Tuning a nanobody against a bacterial DUF2314 protein

The site on this bacterial DUF2314 domain-containing protein posed a problem of mixed chemistry. Its strands carried aromatic rings, a pair of glycines and charges of both signs, and the surrounding loops added prolines and leucines. A binder had to cover the greasy patches without leaving the neighbouring charges buried and unpaired. All structures and outcomes here were computed by a model of the interface, and none was measured.

Target sequence: MKKKNILKFPTQNDSFPFFKEILENGYHVFSMENAKVPDYYPSKFPDYPGVDVQHLHIGDVITIRVFFRIGSSQHVRADGGYLDLEVEHIEGETVFGVILTRLPKELPLQAGDSLEIYPDEILYKSQMTEH

Starting nanobody sequence: EVQLVESGGGVVQPGGSLRLSCVASRIILRRRVMAWYRQTPGNQRDWLATIFSNGNTYYADSVKGRFTVSRDNAKNTVYLQMNSLRPEDTALYYCRDEQLFYWGQGTLVTVSS

Here is the predicted structure of the unmutated complex.
């Protein structure tokens, strides 16, 4: 078993803190601040550049990472990917973004949904997304 | 349905090179977060490299300096250039759309004398 891969997904019944949100809410938004806490996540992640929210504008496209609850009730797992959001509104340091990324329909988030995003969850300002 | 098709696998001697390709249909890869993984029998798939929408690339320690991920937007293709190949690089190689969770079918790389 190789556990050093940065994108390797955790197994079910993990004691990792992020998995609590997976079980309770069906998803968890990756936080660079949480990644600095030992054993918060089961793997290491890239050192993403982050963004300065003061330099974001309405209409910018940002990238976050979301882990989703998947599998059966007996074998709950997490699988995650990167979502692009269009910045709709900024209030202080809180960013309200609309999901641009098409996602499998069984997931609790879909393109067009609004999310409240905090600065430590924004991995980078991404290129314009094309449909 | 979105399809990802890997190619370029084969048999190569240690120290050799191969370039893998991942061609997509029904999505434009230009702005996608794309990654390469590999899998040996009996093991989970191991992450190797990621190319982000902004062009930034990241690599697993085991392949850093030997593998390069790139994208050719005109061909709607993502590549994995693999240099200085070792027997332990023998595996089935997959590309993945990290935003839609789609996997390709895999292409086999065998590194042996």
């Amino acid at each position: 078993m190789k556990k050093k891969n940065i994108l390797k997904f955790p197994t079910q019944n993990d004691s990792f803190p992020f998995f609590k949100e997976i079980l309770e809410n069906g998803y968890h938004v990756f936080s660079m601040e949480n990644a600095k806490v030992p054993d918060y996540y089961p793997s290491k992640f890239p050192d993403y550049p982050g963004v300065d929210v003061q330099h974001l504008h309405i209409g910018d496209v940002i990238t976050i990472r979301v882990f989703f609850r998947i599998g059966s009730s007996q074998h709950v797992r997490a699988d995650g990917g990167y979502l692009d959001l269009e910045v709709e509104h900024i209030e202080g340091e809180t960013v309200f973004g609309v999901i641009l990324t098409r996602l499998p329909k069984e997931l609790p988030l879909q393109a067009g949904d609004s999310l409240e995003i905090y600065p430590d969850e924004i991995l980078y300002k991404s290129q314009m997304t094309e449909h | 349905e979105v399809q990802l098709v890997e190619s370029g696998g084969g048999v190569v001697q240690p120290g050799g090179s191969l370039r893998l390709s991942c061609v997509a249909s029904r999505i434009i890869l230009r702005r996608r977060v794309m990654a390469w993984y590999r899998q040996t029998p009996g093991n989970q798939r191991d992450w190797l490299a990621t190319i982000f929408s902004n062009g930034n690339t990241y690599y697993a320690d085991s392949v850093k300096g030997r593998f390069t991920v790139s994208r050719d937007n005109a061909k709607n293709t993502v590549y994995l250039q693999m240099n200085s190949l070792r027997p332990e690089d023998t595996a089935l190689y997959y590309c993945r759309d990290e935003q839609l969770f789609y996997w390709g079918q895999g292409t086999l790389v065998t590194v042996s004398s």

Numbering runs sequentially along each chain and follows no antibody scheme. At the start, the nanobody's CDR3 lay along the target's D79 to D84 stretch, while CDR2 met the target's P46, Y48, Y82 and Y124. A script chose the mutations, all in the nanobody, and each variant was compared with the baseline, the best design up to that point.

The first variant changed Y to D at position 58, in CDR2, and ranked worse. The tyrosine had rested against the target's P46, and with aspartate the model could not place the nanobody reliably. A carboxylate is costly to strip of water, so it may have been a poor neighbour for a nonpolar proline ring.

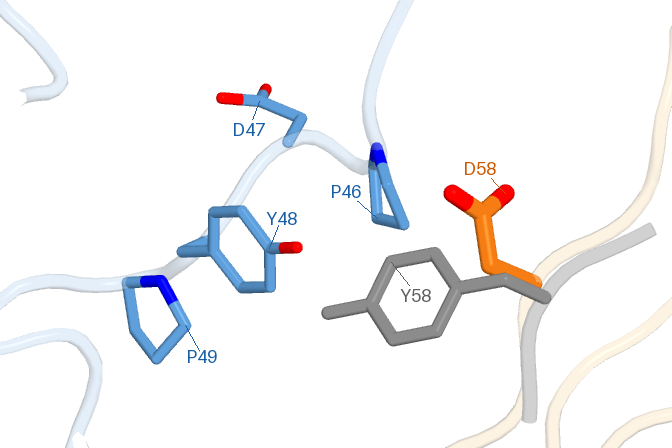
Y to D at position 58 near the target's P46, D47, Y48 and P49, with the old side chain gray, the new one orange and target residues blue, as in all the close-ups. In every panel, a dashed line is a polar contact in that particular model; the text follows the consensus of the predictions, so the two can differ.

With S to Y at position 53, also in CDR2, computed binding went down. The serine had made a hydrogen bond to the target's Y124, whereas the variant had no dependable docking arrangement. Tyrosine keeps a hydroxyl but holds it much farther out, on a ring that may not have fitted.

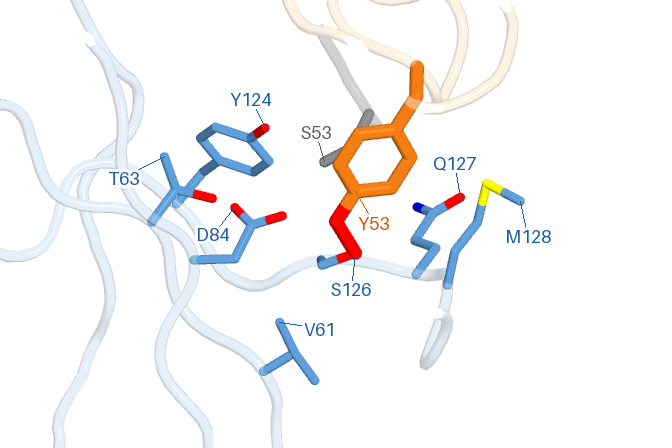
S to Y at position 53, with target residues including T63, D84 and Y124.

Pairing S to I at position 53 with L to N at position 100, in CDR3, ranked worse. Isoleucine could not reproduce the serine's side-chain hydrogen bond to the target's Y124, and the leucine had only grazed the target's R102, L103 and P104. The new complex was too uncertain to interpret. Both replacements at 53 suggested a preference for something small, although the two mutations here could not be separated.

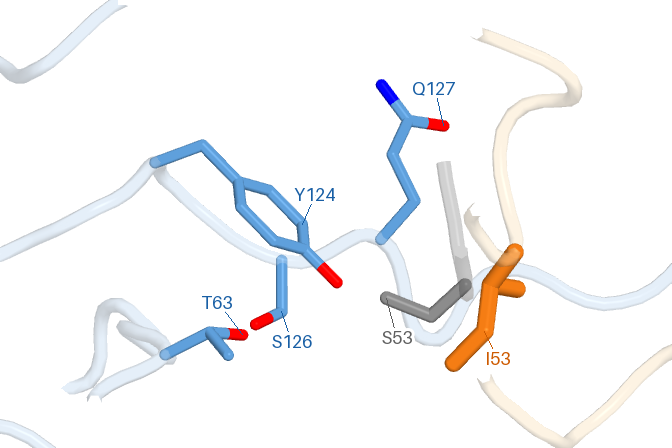
S to I at position 53 beside the target's T63, Y124, S126 and Q127.

Changing R to M at position 32, in CDR1, gave a variant predicted to bind more weakly. The arginine had no consistent contact with the target, yet the methionine version lacked a well-defined binding mode. The contacts did not explain this.

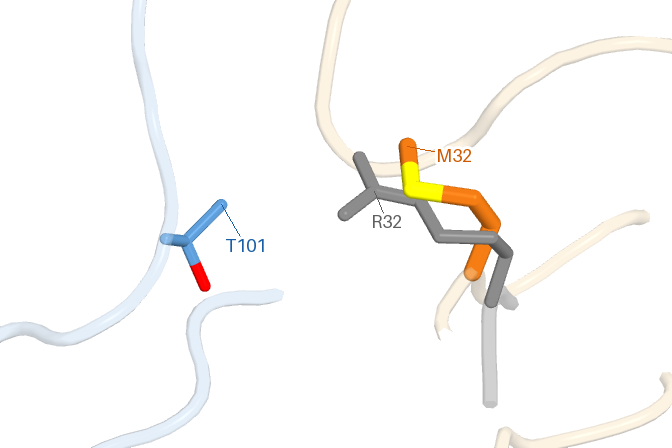
R to M at position 32, with the target's T101.

N to K at position 54, in CDR2, lowered computed binding. The asparagine had leaned on the target's Y124, and with lysine the placement became unreliable. A longer, positively charged side chain may have been awkward beside that ring and the target's K125.

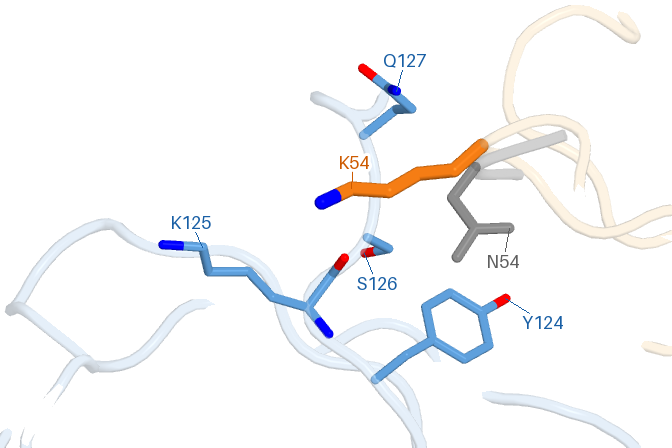
N to K at position 54, laid onto the earlier design's pose near the target's Y124, K125, S126 and Q127.

A variant combining R to I at position 32 with F to L at position 101, in CDR3, ranked worse and yielded no trustworthy complex. While the arginine had no lasting target partner, the phenylalanine had covered the target's G80 and G81, amid F68, L103, P104 and L107. Glycines leave backbone exposed for a flat ring to lie on, and a branched leucine would probably cover it less well. Still, a nonpolar residue at 32 had already fared worse alone, so either mutation could have been responsible.

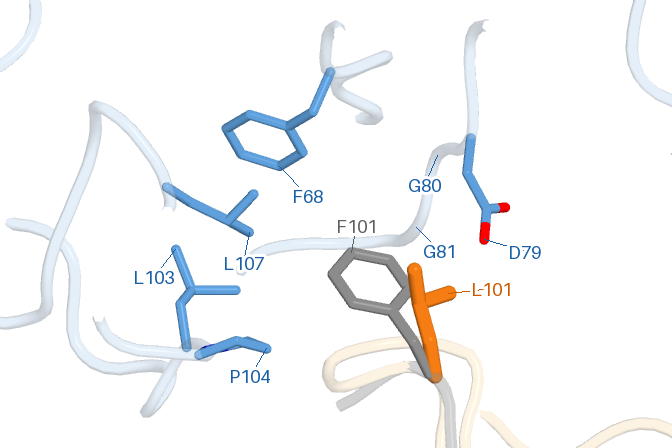
F to L at position 101, laid onto the earlier design's pose among the target's F68, G80, G81, L103, P104 and L107.

R to N at position 31, in CDR1, ranked better, and this variant became the baseline. The arginine had lain against the target's M128 and E130, near the end of the chain, while the asparagine merely brushed T129. Less contact thus accompanied a better prediction. Perhaps holding a long, flexible side chain against that tail had offered little benefit.

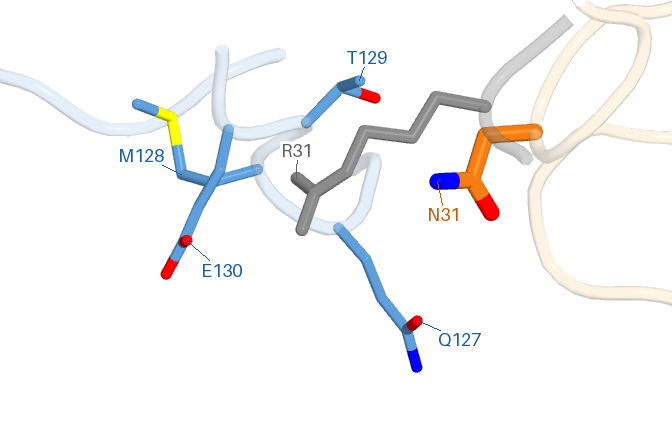
R to N at position 31 alongside the target's Q127, M128, T129 and E130.

On that baseline, Q to F at position 99, in CDR3, sent computed binding sharply down. The glutamine had done two jobs, lying against the target's Y82 and hydrogen bonding to its D84. With phenylalanine the model found no convincing fit. A ring offers nonpolar surface but no hydrogen-bond donor, so it probably left the aspartate without a partner.

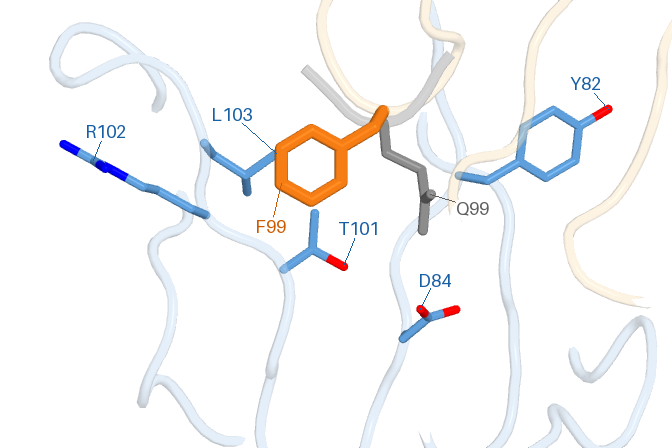
Q to F at position 99, laid onto the earlier design's pose near the target's Y82, D84 and R102.

The variant with F to W at position 52, in CDR2, was predicted to bind far more weakly. The phenylalanine had nestled among the target's Y48, Y82 and Y124, and the tryptophan version could not be docked with any certainty. Aromatic character alone was evidently insufficient, and the larger indole may have overfilled the space.

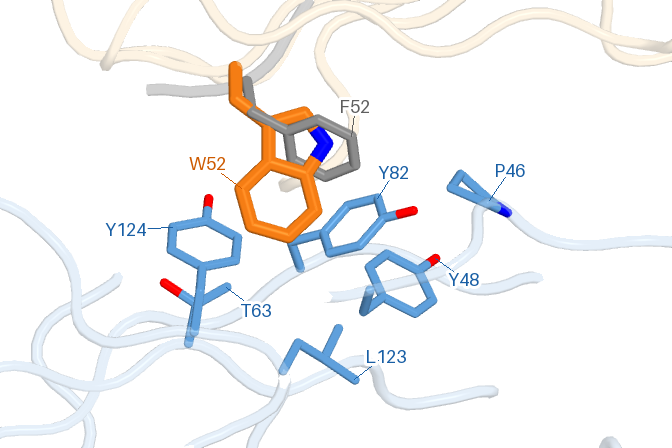
F to W at position 52, laid onto the earlier design's pose among the target's P46, Y48, Y82 and Y124.

Together, V to I at position 33, in CDR1, and Y to G at position 58 raised computed binding, and both were carried forward. Isoleucine kept valine's contact with the target's Y82, glycine gave up the tyrosine's contact with P46, and the nanobody shifted on the target. The pair shared the credit, but a ring at 58 was clearly dispensable in this setting. The earlier aspartate result therefore more likely reflected its charge than the missing tyrosine.

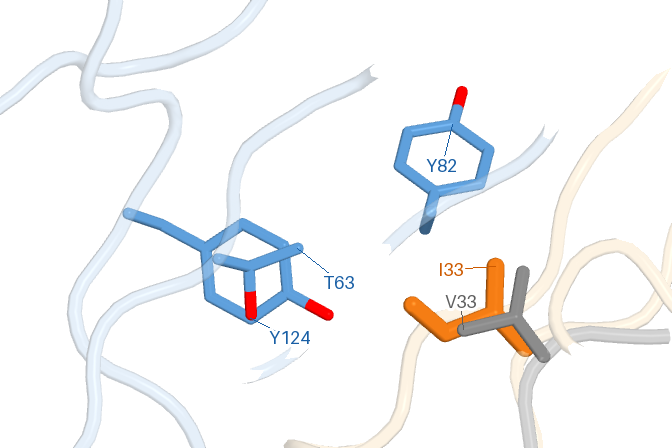
V to I at position 33, with the target's T63, Y82 and Y124.

F to P at position 52 with L to T at position 100 ranked far worse, leaving the complex poorly defined. The phenylalanine had by now reached the target's P46 as well as Y48, Y82 and Y124, whereas the leucine made only glancing contact with its R102. Proline removes the aromatic ring and constrains the backbone, making it the likelier cause, though it was not tested alone.

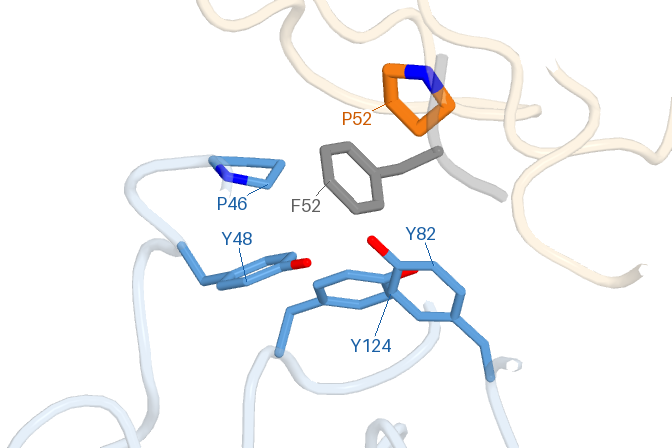
F to P at position 52, with the target's P46, Y48, Y82 and Y124.

After R to K at position 96, in CDR3, the nanobody was predicted to bind more tightly, and the lysine was kept. Both residues formed a salt bridge with the target's D79 and a hydrogen bond to its G80 backbone, and both sat near the like charge of its R65. The differences lay elsewhere. The nanobody moved, its framework W103 gained a hydrogen bond to D79, and its S53 and N54 lost their contacts with the target's Y124. The smaller charged group may have allowed a better fit around the aspartate.

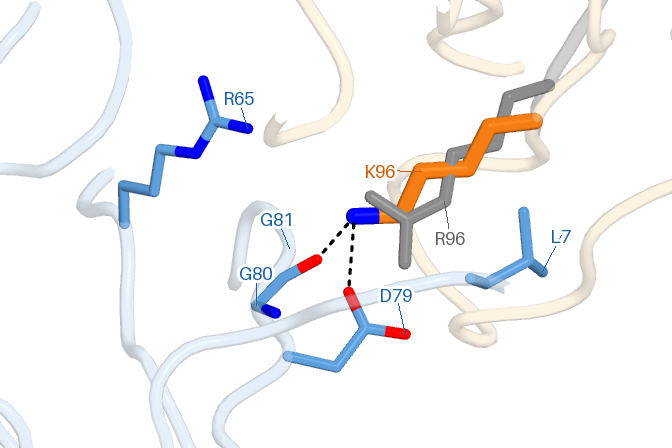
R to K at position 96 near the target's R65, D79, G80 and G81.

Two CDR3 mutations, L to Q at position 100 and Y to V at position 102, ranked better together and entered the baseline. Where leucine had skimmed the target's R102 and P104, glutamine made a hydrogen bond to the R102 backbone. The nanobody's F101 also gained contact with the target's D79, while neither residue at its position 102 engaged the target consistently. Glutamine may have supplied reach that the shorter asparagine and threonine lacked, but every mutation at 100 came with another, so its contribution remained uncertain.

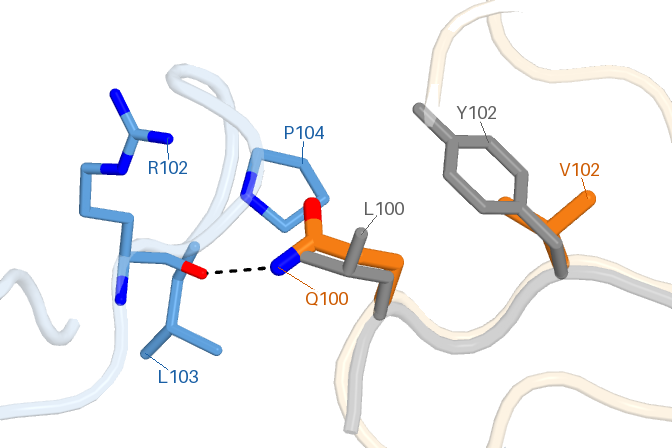
L to Q at position 100 and Y to V at position 102, with the target's R102, L103 and P104.

Computed binding fell steeply with F to L at position 52 plus E to S at position 98, in CDR3. Leucine still met the target's Y48, Y82 and Y124 but lost P46. Serine retained the glutamate's backbone-to-backbone hydrogen bond and contact with Y82. As the nanobody shifted, its T50 reached P46 and its S53 regained hydrogen bonds to Y124, without rescuing the prediction. A close fit of phenylalanine would account for all the results at 52, although the serine may have contributed here.

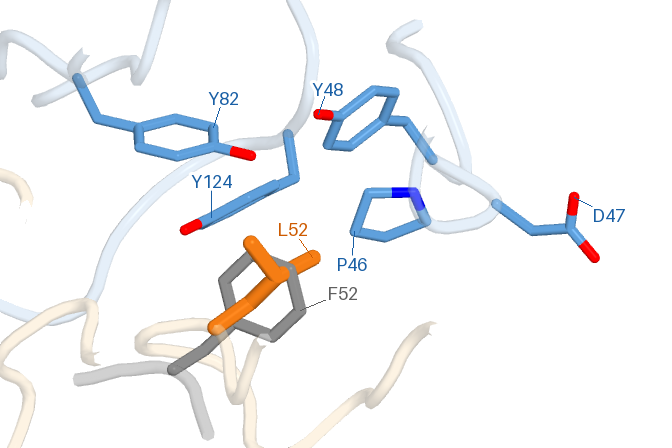
F to L at position 52 among the target's P46, Y48, Y82 and Y124.

Reverting I to V at position 33 ranked worse. Both side chains touched the target's Y82, but with valine the nanobody's F101 lost its contact with the target's D79. This isolated a benefit of isoleucine on the current baseline, perhaps because its extra carbon helped seat the nanobody against the tyrosine.

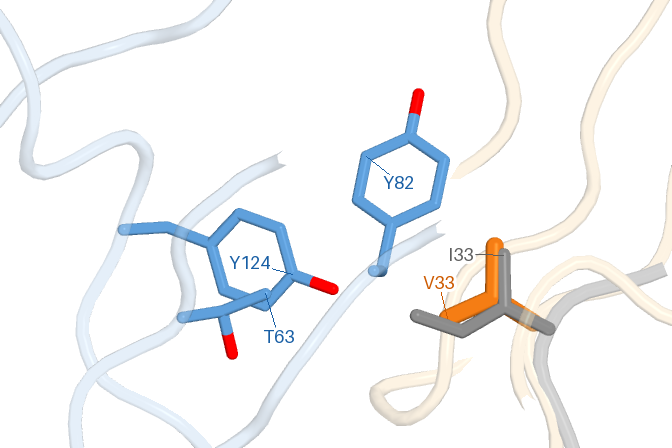
I to V at position 33, with the target's T63, Y82 and Y124.

R to N at position 32 increased computed binding and was retained. Neither residue made a persistent target contact, so the interface offered no direct explanation. Since the methionine and isoleucine variants had ranked worse, albeit on the starting design, a small polar residue may have better suited the loop's shape or exposure to water.

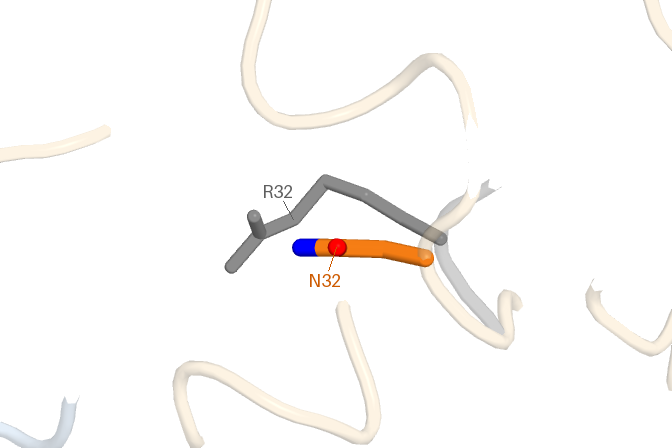
R to N at position 32, with no target residue close enough to be drawn.

This was the best design overall, ranking far better than the start, with a confidently modelled interface. It carried N31, N32, I33, G58, K96, Q100 and V102.

Final nanobody sequence: EVQLVESGGGVVQPGGSLRLSCVASRIILRNNIMAWYRQTPGNQRDWLATIFSNGNTGYADSVKGRFTVSRDNAKNTVYLQMNSLRPEDTALYYCKDEQQFVWGQGTLVTVSS

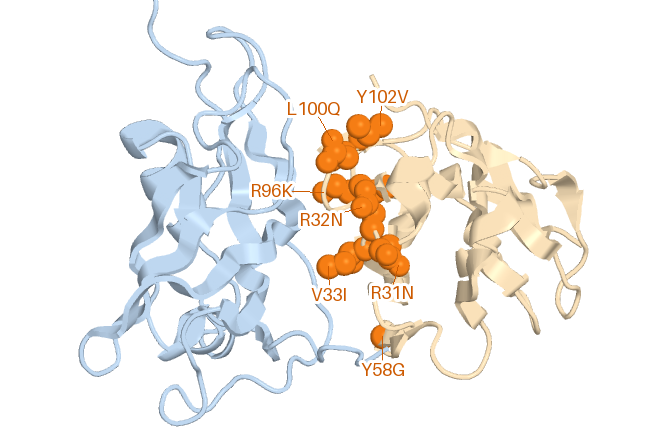
The whole final complex, with the target pale blue, the nanobody pale orange and the side chains that differ from the start as orange spheres.

The predictions favored a binder built around the target's D79 to D84 stretch. The target's Y82 was met by the nanobody's I33, F52, E98 and Q99, with E98 pairing backbone to backbone. Position 52 preferred phenylalanine for the target's tyrosine cluster, and position 33 preferred isoleucine to valine. The best design kept a flat ring at 101 over the target's glycines and framework W47 against its K44, F45 and P46. Polar target groups had polar partners: the nanobody's K96 and W103 for D79, its Q99 for D84, and its Q100 for the R102 backbone.

At the margins, the predictions favored asparagine at the nanobody's positions 31 and 32 and tolerated glycine at 58. They argued against replacing F52, putting a nonpolar ring at 99, using nonpolar residues at 32, adding bulk at 53, or placing lysine at 54 or aspartate at 58.